# Shaping a minibinder for a Nudix hydrolase domain

Target, a Nudix hydrolase domain-containing protein from the Terrabacteria group: MSDEVEAVEATPSEEPFLESSGGVVYREKNGVMQVAVVQTQRGAWVLPKGAVEREEDPEAAAIREILEETGIEGEVEEDLGKIRYEVRPDLWTGFVPKVVHQYLLRTTGGNIRPDPSEHVEARWIPVADAVRLLHHANERTVMLRAEEILNRKGPEDSGE

Starting binder, 64 residues: QILRDANGRLPRYDDEPLSPRQRATLARYFRIALESDSEEARRIRATFRRYNPGGDELMRRFLQ

A model of the two together, with the target as the first chain:
């Protein structure tokens, strides 16, 4: 029994209109956990991310987009969850729902640099500084989760 | 974890530009919503109207 005559219930989809993937790529340098952040044309510091392509796995998209935007090769270690927000393409279009998959990646190569078509700058900064620097609250929450994971890394048991 | 305000609303960002691919994705969604009566079209319209009281008019402007 189908309800195909029920044409018009406003049953909004929970699926976003836009789907992106990215995250926190990290390295350890001189005992400090550093993460890559990028700066928009308007001066805001944000996490690297980009659109998930058709039939592309979100983890693969994160790896690809981080490489494209920062020059850094990485491999996914952890799922940091999703952030959801509404974005407005321009002043005349209304807001649309967007999801961004967020991953923690270990650096495996590359040299940091911005993709100038997207960003004016890309930098390694200590993870604690990134928590304060990121422009959007939901990305700061993702970075706090990354920091918690990274604080557990390194020489365990200092020994007594 | 999804950050929401005290009323359960998602954050709104109006300073994030769309890539050409993202604009193409929205254009495809809006054409489906405006040009067909499929179940997918109805879901897109319902979702968009929830966020935007101007509904179909805003979608048409985007496609222009």

The site includes the target's strand around Y85 and E86, the loop from R88 to F95, and a greasy patch of F17, L18 and V96. The binder meets it with an extended N-terminal loop and three helices. All structures and binding outcomes here come from computation, without any measurement. Each round mutates the baseline, the best design so far.

## The binder's loops

Problem: What does L to F at position 18, just before helix 1, do?

Solution: Predicted affinity holds steady, and the baseline stays. Leucine touches target P89, while phenylalanine also reaches target L18, V87 and R88. Binder L26 loses its hold on target L18, which may cancel any benefit.

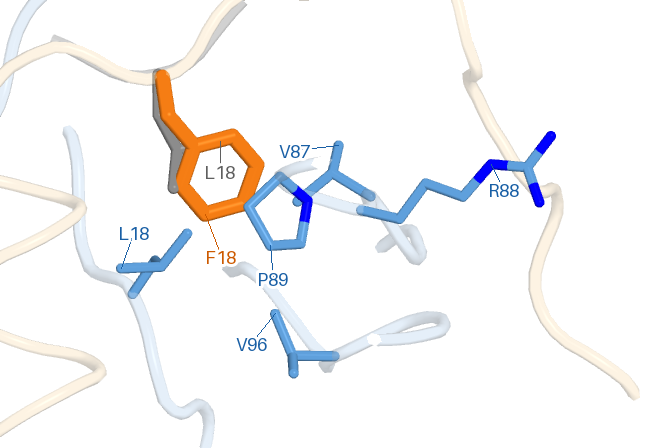
L to F at position 18 beside target L18, V87, R88 and P89, with the old side chain gray, the new one orange and target residues blue. Dashes in these pictures mark polar contacts in a single prediction; some don't hold up in repeat predictions, and the text doesn't count them.

Problem: How do L to E at position 3 and Y to Q at position 13 fare?

Solution: Computed binding goes down, so both are dropped. Glutamate gives up leucine's packing on target A137 and N138. Glutamine keeps tyrosine's backbone hydrogen bonds but loses its contact with target N138. Either loss could be responsible.

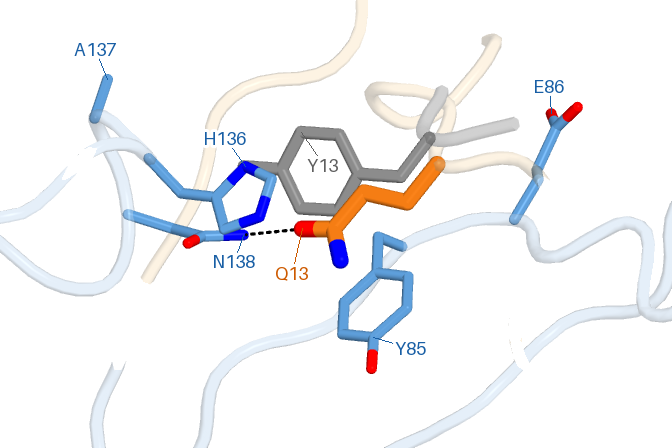
Y to Q at position 13, with target Y85, E86, H136 and N138.

Problem: What about N to Q at position 52, after helix 2?

Solution: The variant ranks lower and is set aside. Asparagine rests on target G94 and hydrogen-bonds to the backbone of target F95, whereas glutamine only packs on target T93. The longer side chain probably misplaces the amide.

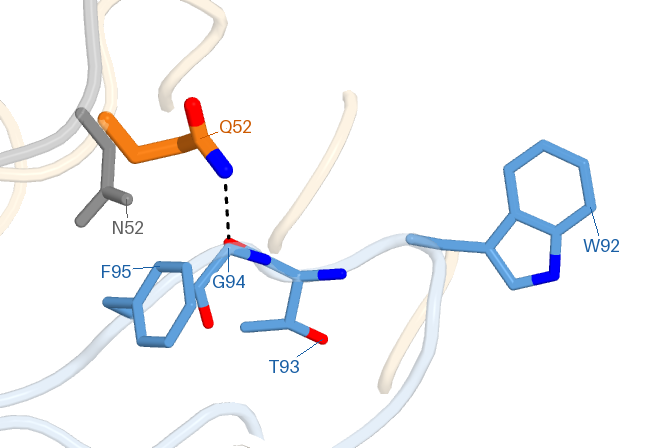
N to Q at position 52, with target T93, G94 and F95.

Problem: What follows from R to N at position 12 with Y to H at position 13?

Solution: Predicted affinity falls, and neither mutation is kept. The binder shifts, and asparagine lacks arginine's salt bridge to target E86. Histidine retains tyrosine's hydrogen bond to target N138 but loses the backbone bond to target R88.

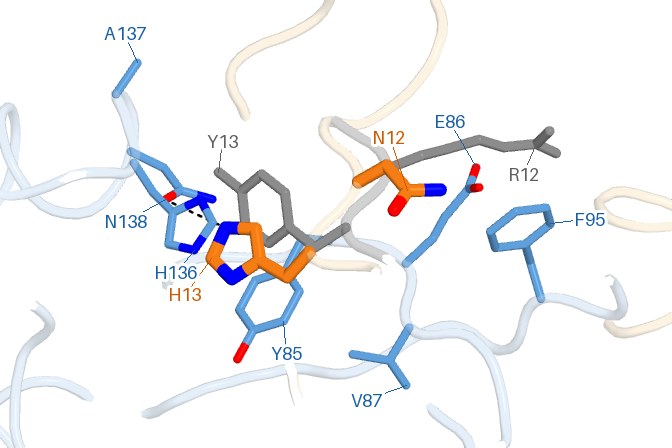
R to N at position 12 and Y to H at position 13, with target Y85, E86, F95 and N138.

Problem: And R to N at position 12 alone?

Solution: Predicted affinity is far lower, so arginine stays. Asparagine leaves target E86 and F95, the binder shifts, and its P11 loses a backbone bond to target E86. Arginine may help hold this loop against the strand. Why the previous pair suffers less is unclear.

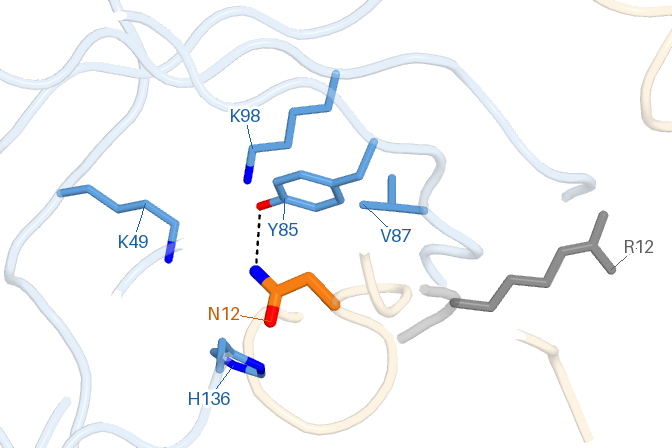
R to N at position 12 near target V87 and H136, with the old binder laid onto the new pose.

## The helical face

Problem: How does Y to R at position 51, in helix 2, compare?

Solution: Computed binding goes up, and this becomes the baseline. Arginine preserves tyrosine's packing on target E86 and P97 while adding salt bridges to target E14 and E86. A long, positive side chain appears to suit this acidic neighborhood.

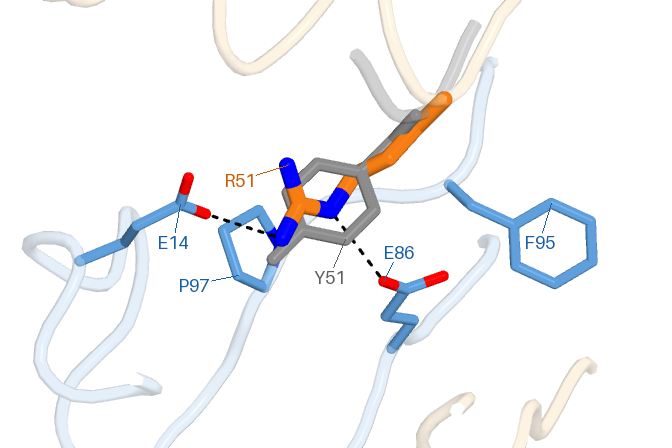
Y to R at position 51, with target E14, E86 and P97.

Problem: What happens with L to D at position 26 and F to L at position 62?

Solution: Predicted affinity falls sharply, and the pair is discarded. No reliable binding arrangement emerges. In the baseline, helix 1's L26 nestles against target F17, L18 and V96, and helix 3's F62 meets target T93. Burying a charge in the greasy patch is a plausible cause, though neither mutation is tested alone.

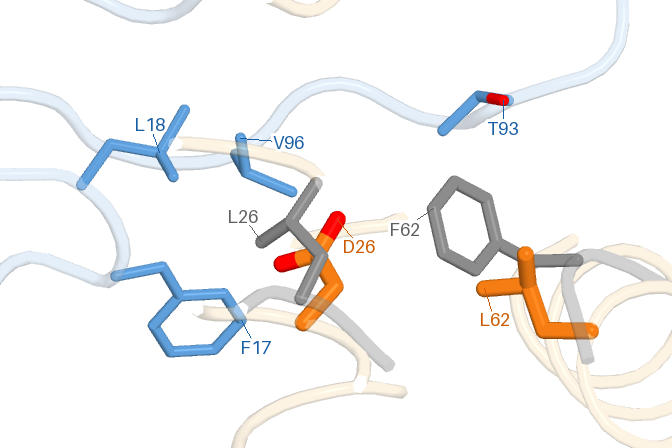
L to D at position 26 and F to L at position 62, laid onto the earlier pose, with target F17, L18, T93 and V96.

## The N-terminal stretch

Problem: Where do P to V at position 11 and D to S at position 15 lead?

Solution: Together they are predicted to diminish binding, and the baseline stands. Valine keeps the backbone bond to target E86 but loses proline's packing on target Y85. Serine gains a backbone bond to target R88, where aspartate hardly engaged the target. Proline's fit or rigidity may be missed.

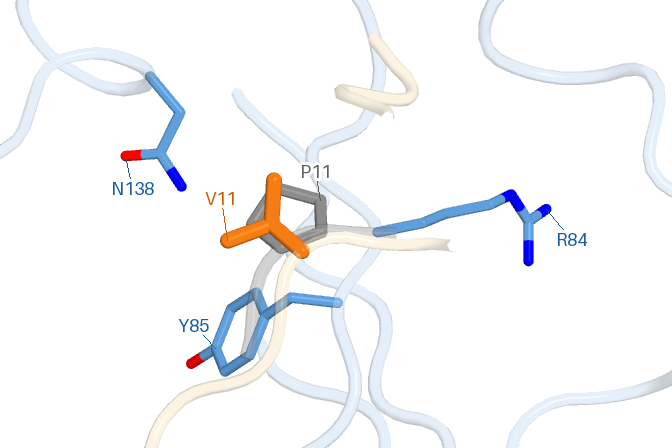
P to V at position 11, with target R84, Y85 and N138.

Problem: What does R to Y at position 12 change?

Solution: The design ranks about level, and arginine remains. Tyrosine forfeits the salt bridge but packs on target E86 and F95. Given asparagine's result, reach and bulk seem more important here than charge.

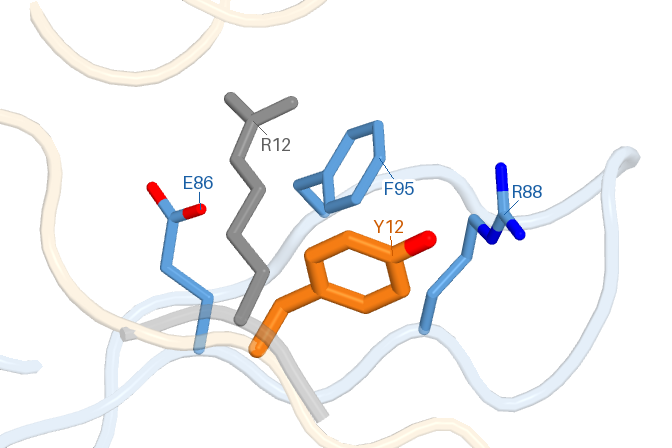
R to Y at position 12, with target E86, R88 and F95.

Problem: What about I to Y at position 2?

Solution: Computed binding barely moves, leaving the baseline in place. Packing switches from target R84 to target I83, apparently an even trade at the chain's tip.

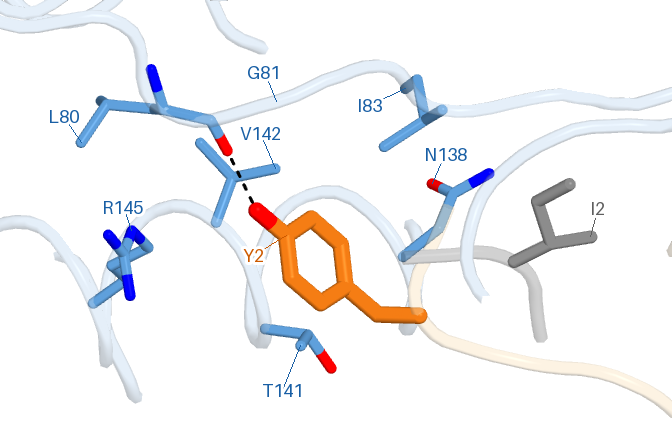
I to Y at position 2, with target I83, T141 and V142.

Problem: How do R to I at position 4 and R to Y at position 51 perform?

Solution: Predicted affinity is much lower, and both are dropped. Arginine at 4 only brushed the target, while isoleucine packs on target I83, T141 and V142. Restoring tyrosine at 51 removes the salt bridges to target E14 and E86, which likely explains part of the decline.

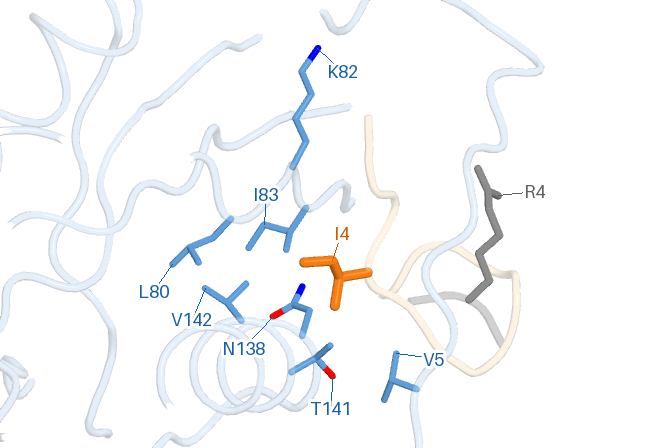
R to I at position 4 near target I83, T141 and V142, with the old binder laid onto the new pose.

## The helices and adjoining loops

Problem: What comes of R to W at position 21 and F to V at position 30, both in helix 1?

Solution: Computed binding goes down steeply, so neither survives. Tryptophan hydrogen-bonds to the backbone of target V52 but cannot replace arginine's salt bridge with target E53. The smaller valine loses phenylalanine's contact with target F17. Both losses may contribute.

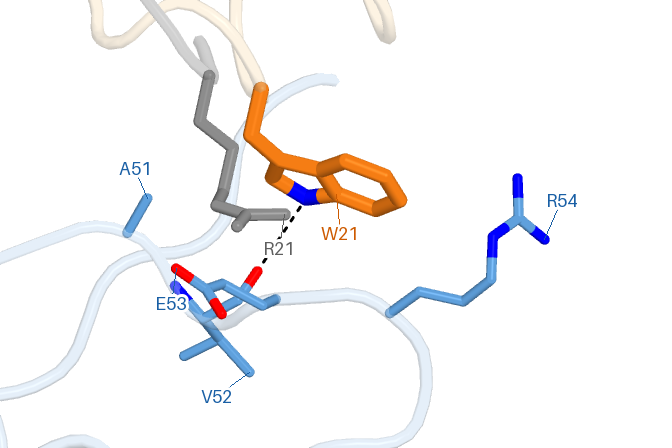
R to W at position 21, with target V52, E53 and R54.

Problem: How about Y to T at position 13 with E to Q at position 16?

Solution: The pair ranks far lower and is discarded. The binder shifts, and threonine merely grazes target V87, losing tyrosine's packing and hydrogen bonds. Neutral glutamine bonds to target E118, abandoning glutamate's salt bridges with target K49 and K98. The loop seems to lose its anchoring.

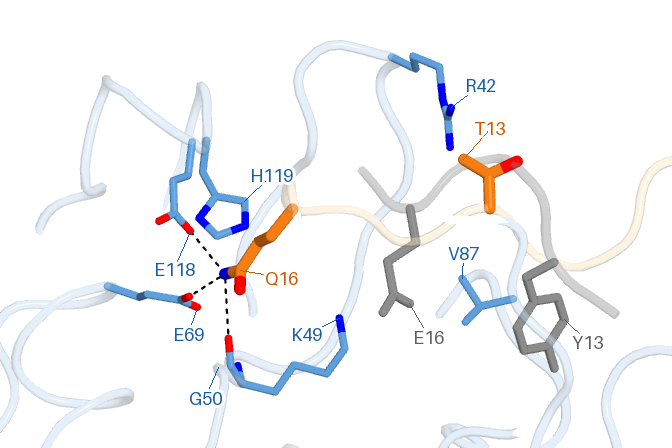
Y to T at position 13 and E to Q at position 16, with target K49, V87 and E118.

Problem: What is the effect of N to L at position 52 and R to E at position 61?

Solution: Predicted affinity falls a long way, and the baseline holds. Leucine's side chain cannot make asparagine's hydrogen bond to the target F95 backbone, a bond glutamine also lost. Position 61, in helix 3, only skims target W92 either way. Binder R50 and R51 also lose salt bridges to target E14, so the cause may be shared.

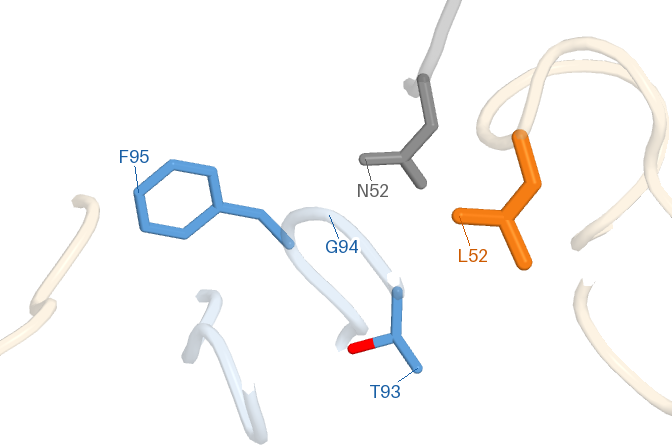
N to L at position 52, with target T93, G94 and F95.

Problem: What do I to L at position 2 and F to Y at position 48 bring?

Solution: The pair is predicted to boost binding and becomes the baseline. Leucine leaves target R84 and scarcely reaches target K82. In helix 2, tyrosine keeps phenylalanine's packing on target F17 and V96 and adds a hydrogen bond to the backbone of target T93. That bond is a plausible benefit, but the mutations are not tested separately.

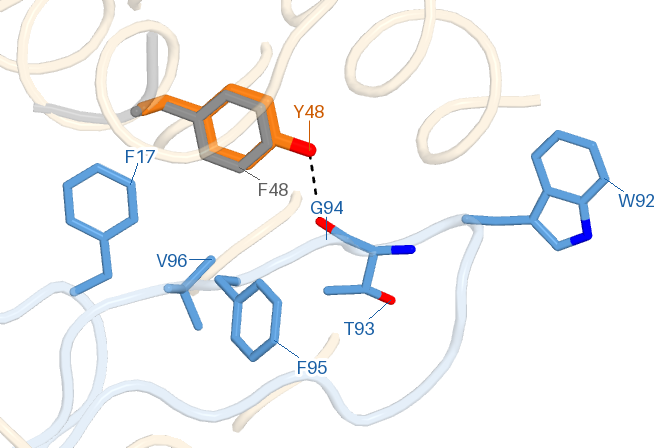
F to Y at position 48, with target F17, T93 and V96.

Problem: How do Q to A at position 22 and A to R at position 24, in helix 1, fare?

Solution: Predicted affinity is essentially unchanged, and neither is adopted. Alanine still touches target L18 but loses glutamine's packing on target A51 and hydrogen bond to target S20, suggesting these are dispensable. Position 24 makes no lasting target contact in either form.

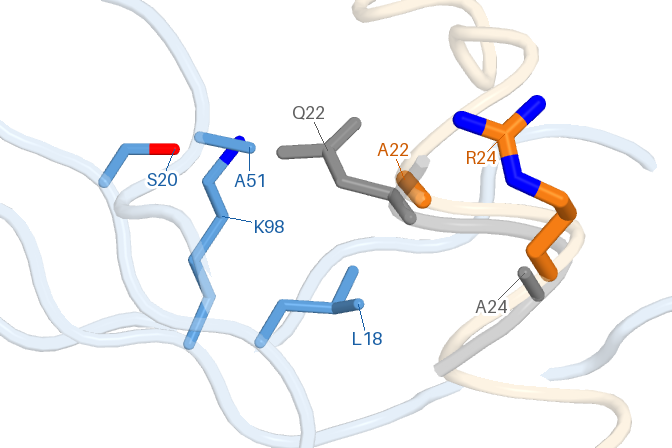
Q to A at position 22 and A to R at position 24, with target L18, S20 and A51.

## What the target wants

The best design comes from round 15 and carries I to L at position 2, F to Y at position 48 and Y to R at position 51. Its predicted affinity is far higher than the starting binder's.

Final binder: QLLRDANGRLPRYDDEPLSPRQRATLARYFRIALESDSEEARRIRATYRRRNPGGDELMRRFLQ

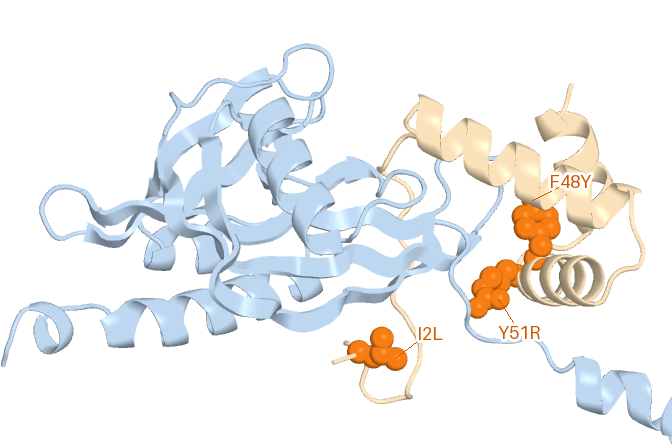
The final complex, with the target pale blue, the binder pale orange and side chains that differ from the start as orange spheres.

The predictions favor a binder loop paired with the target's strand, with P11, a large residue at 12, Y13, and an acidic E16 facing target K49 and K98. They favor hydrophobic binder residues at 26 and 30 over target F17, and an aromatic at 48, possibly best as tyrosine. Binder R21 complements target E53, while N52 fits the target F95 backbone. Several of these preferences rest on paired mutations; the clearest single gain is arginine at 51, beside target E86.

Binder positions 2, 18, 22 and 24 appear tolerant of the substitutions tried. The predictions argue against putting charge into the greasy patch, shrinking 12 or 13, replacing N52, or removing the charges at 16, 21 and 51.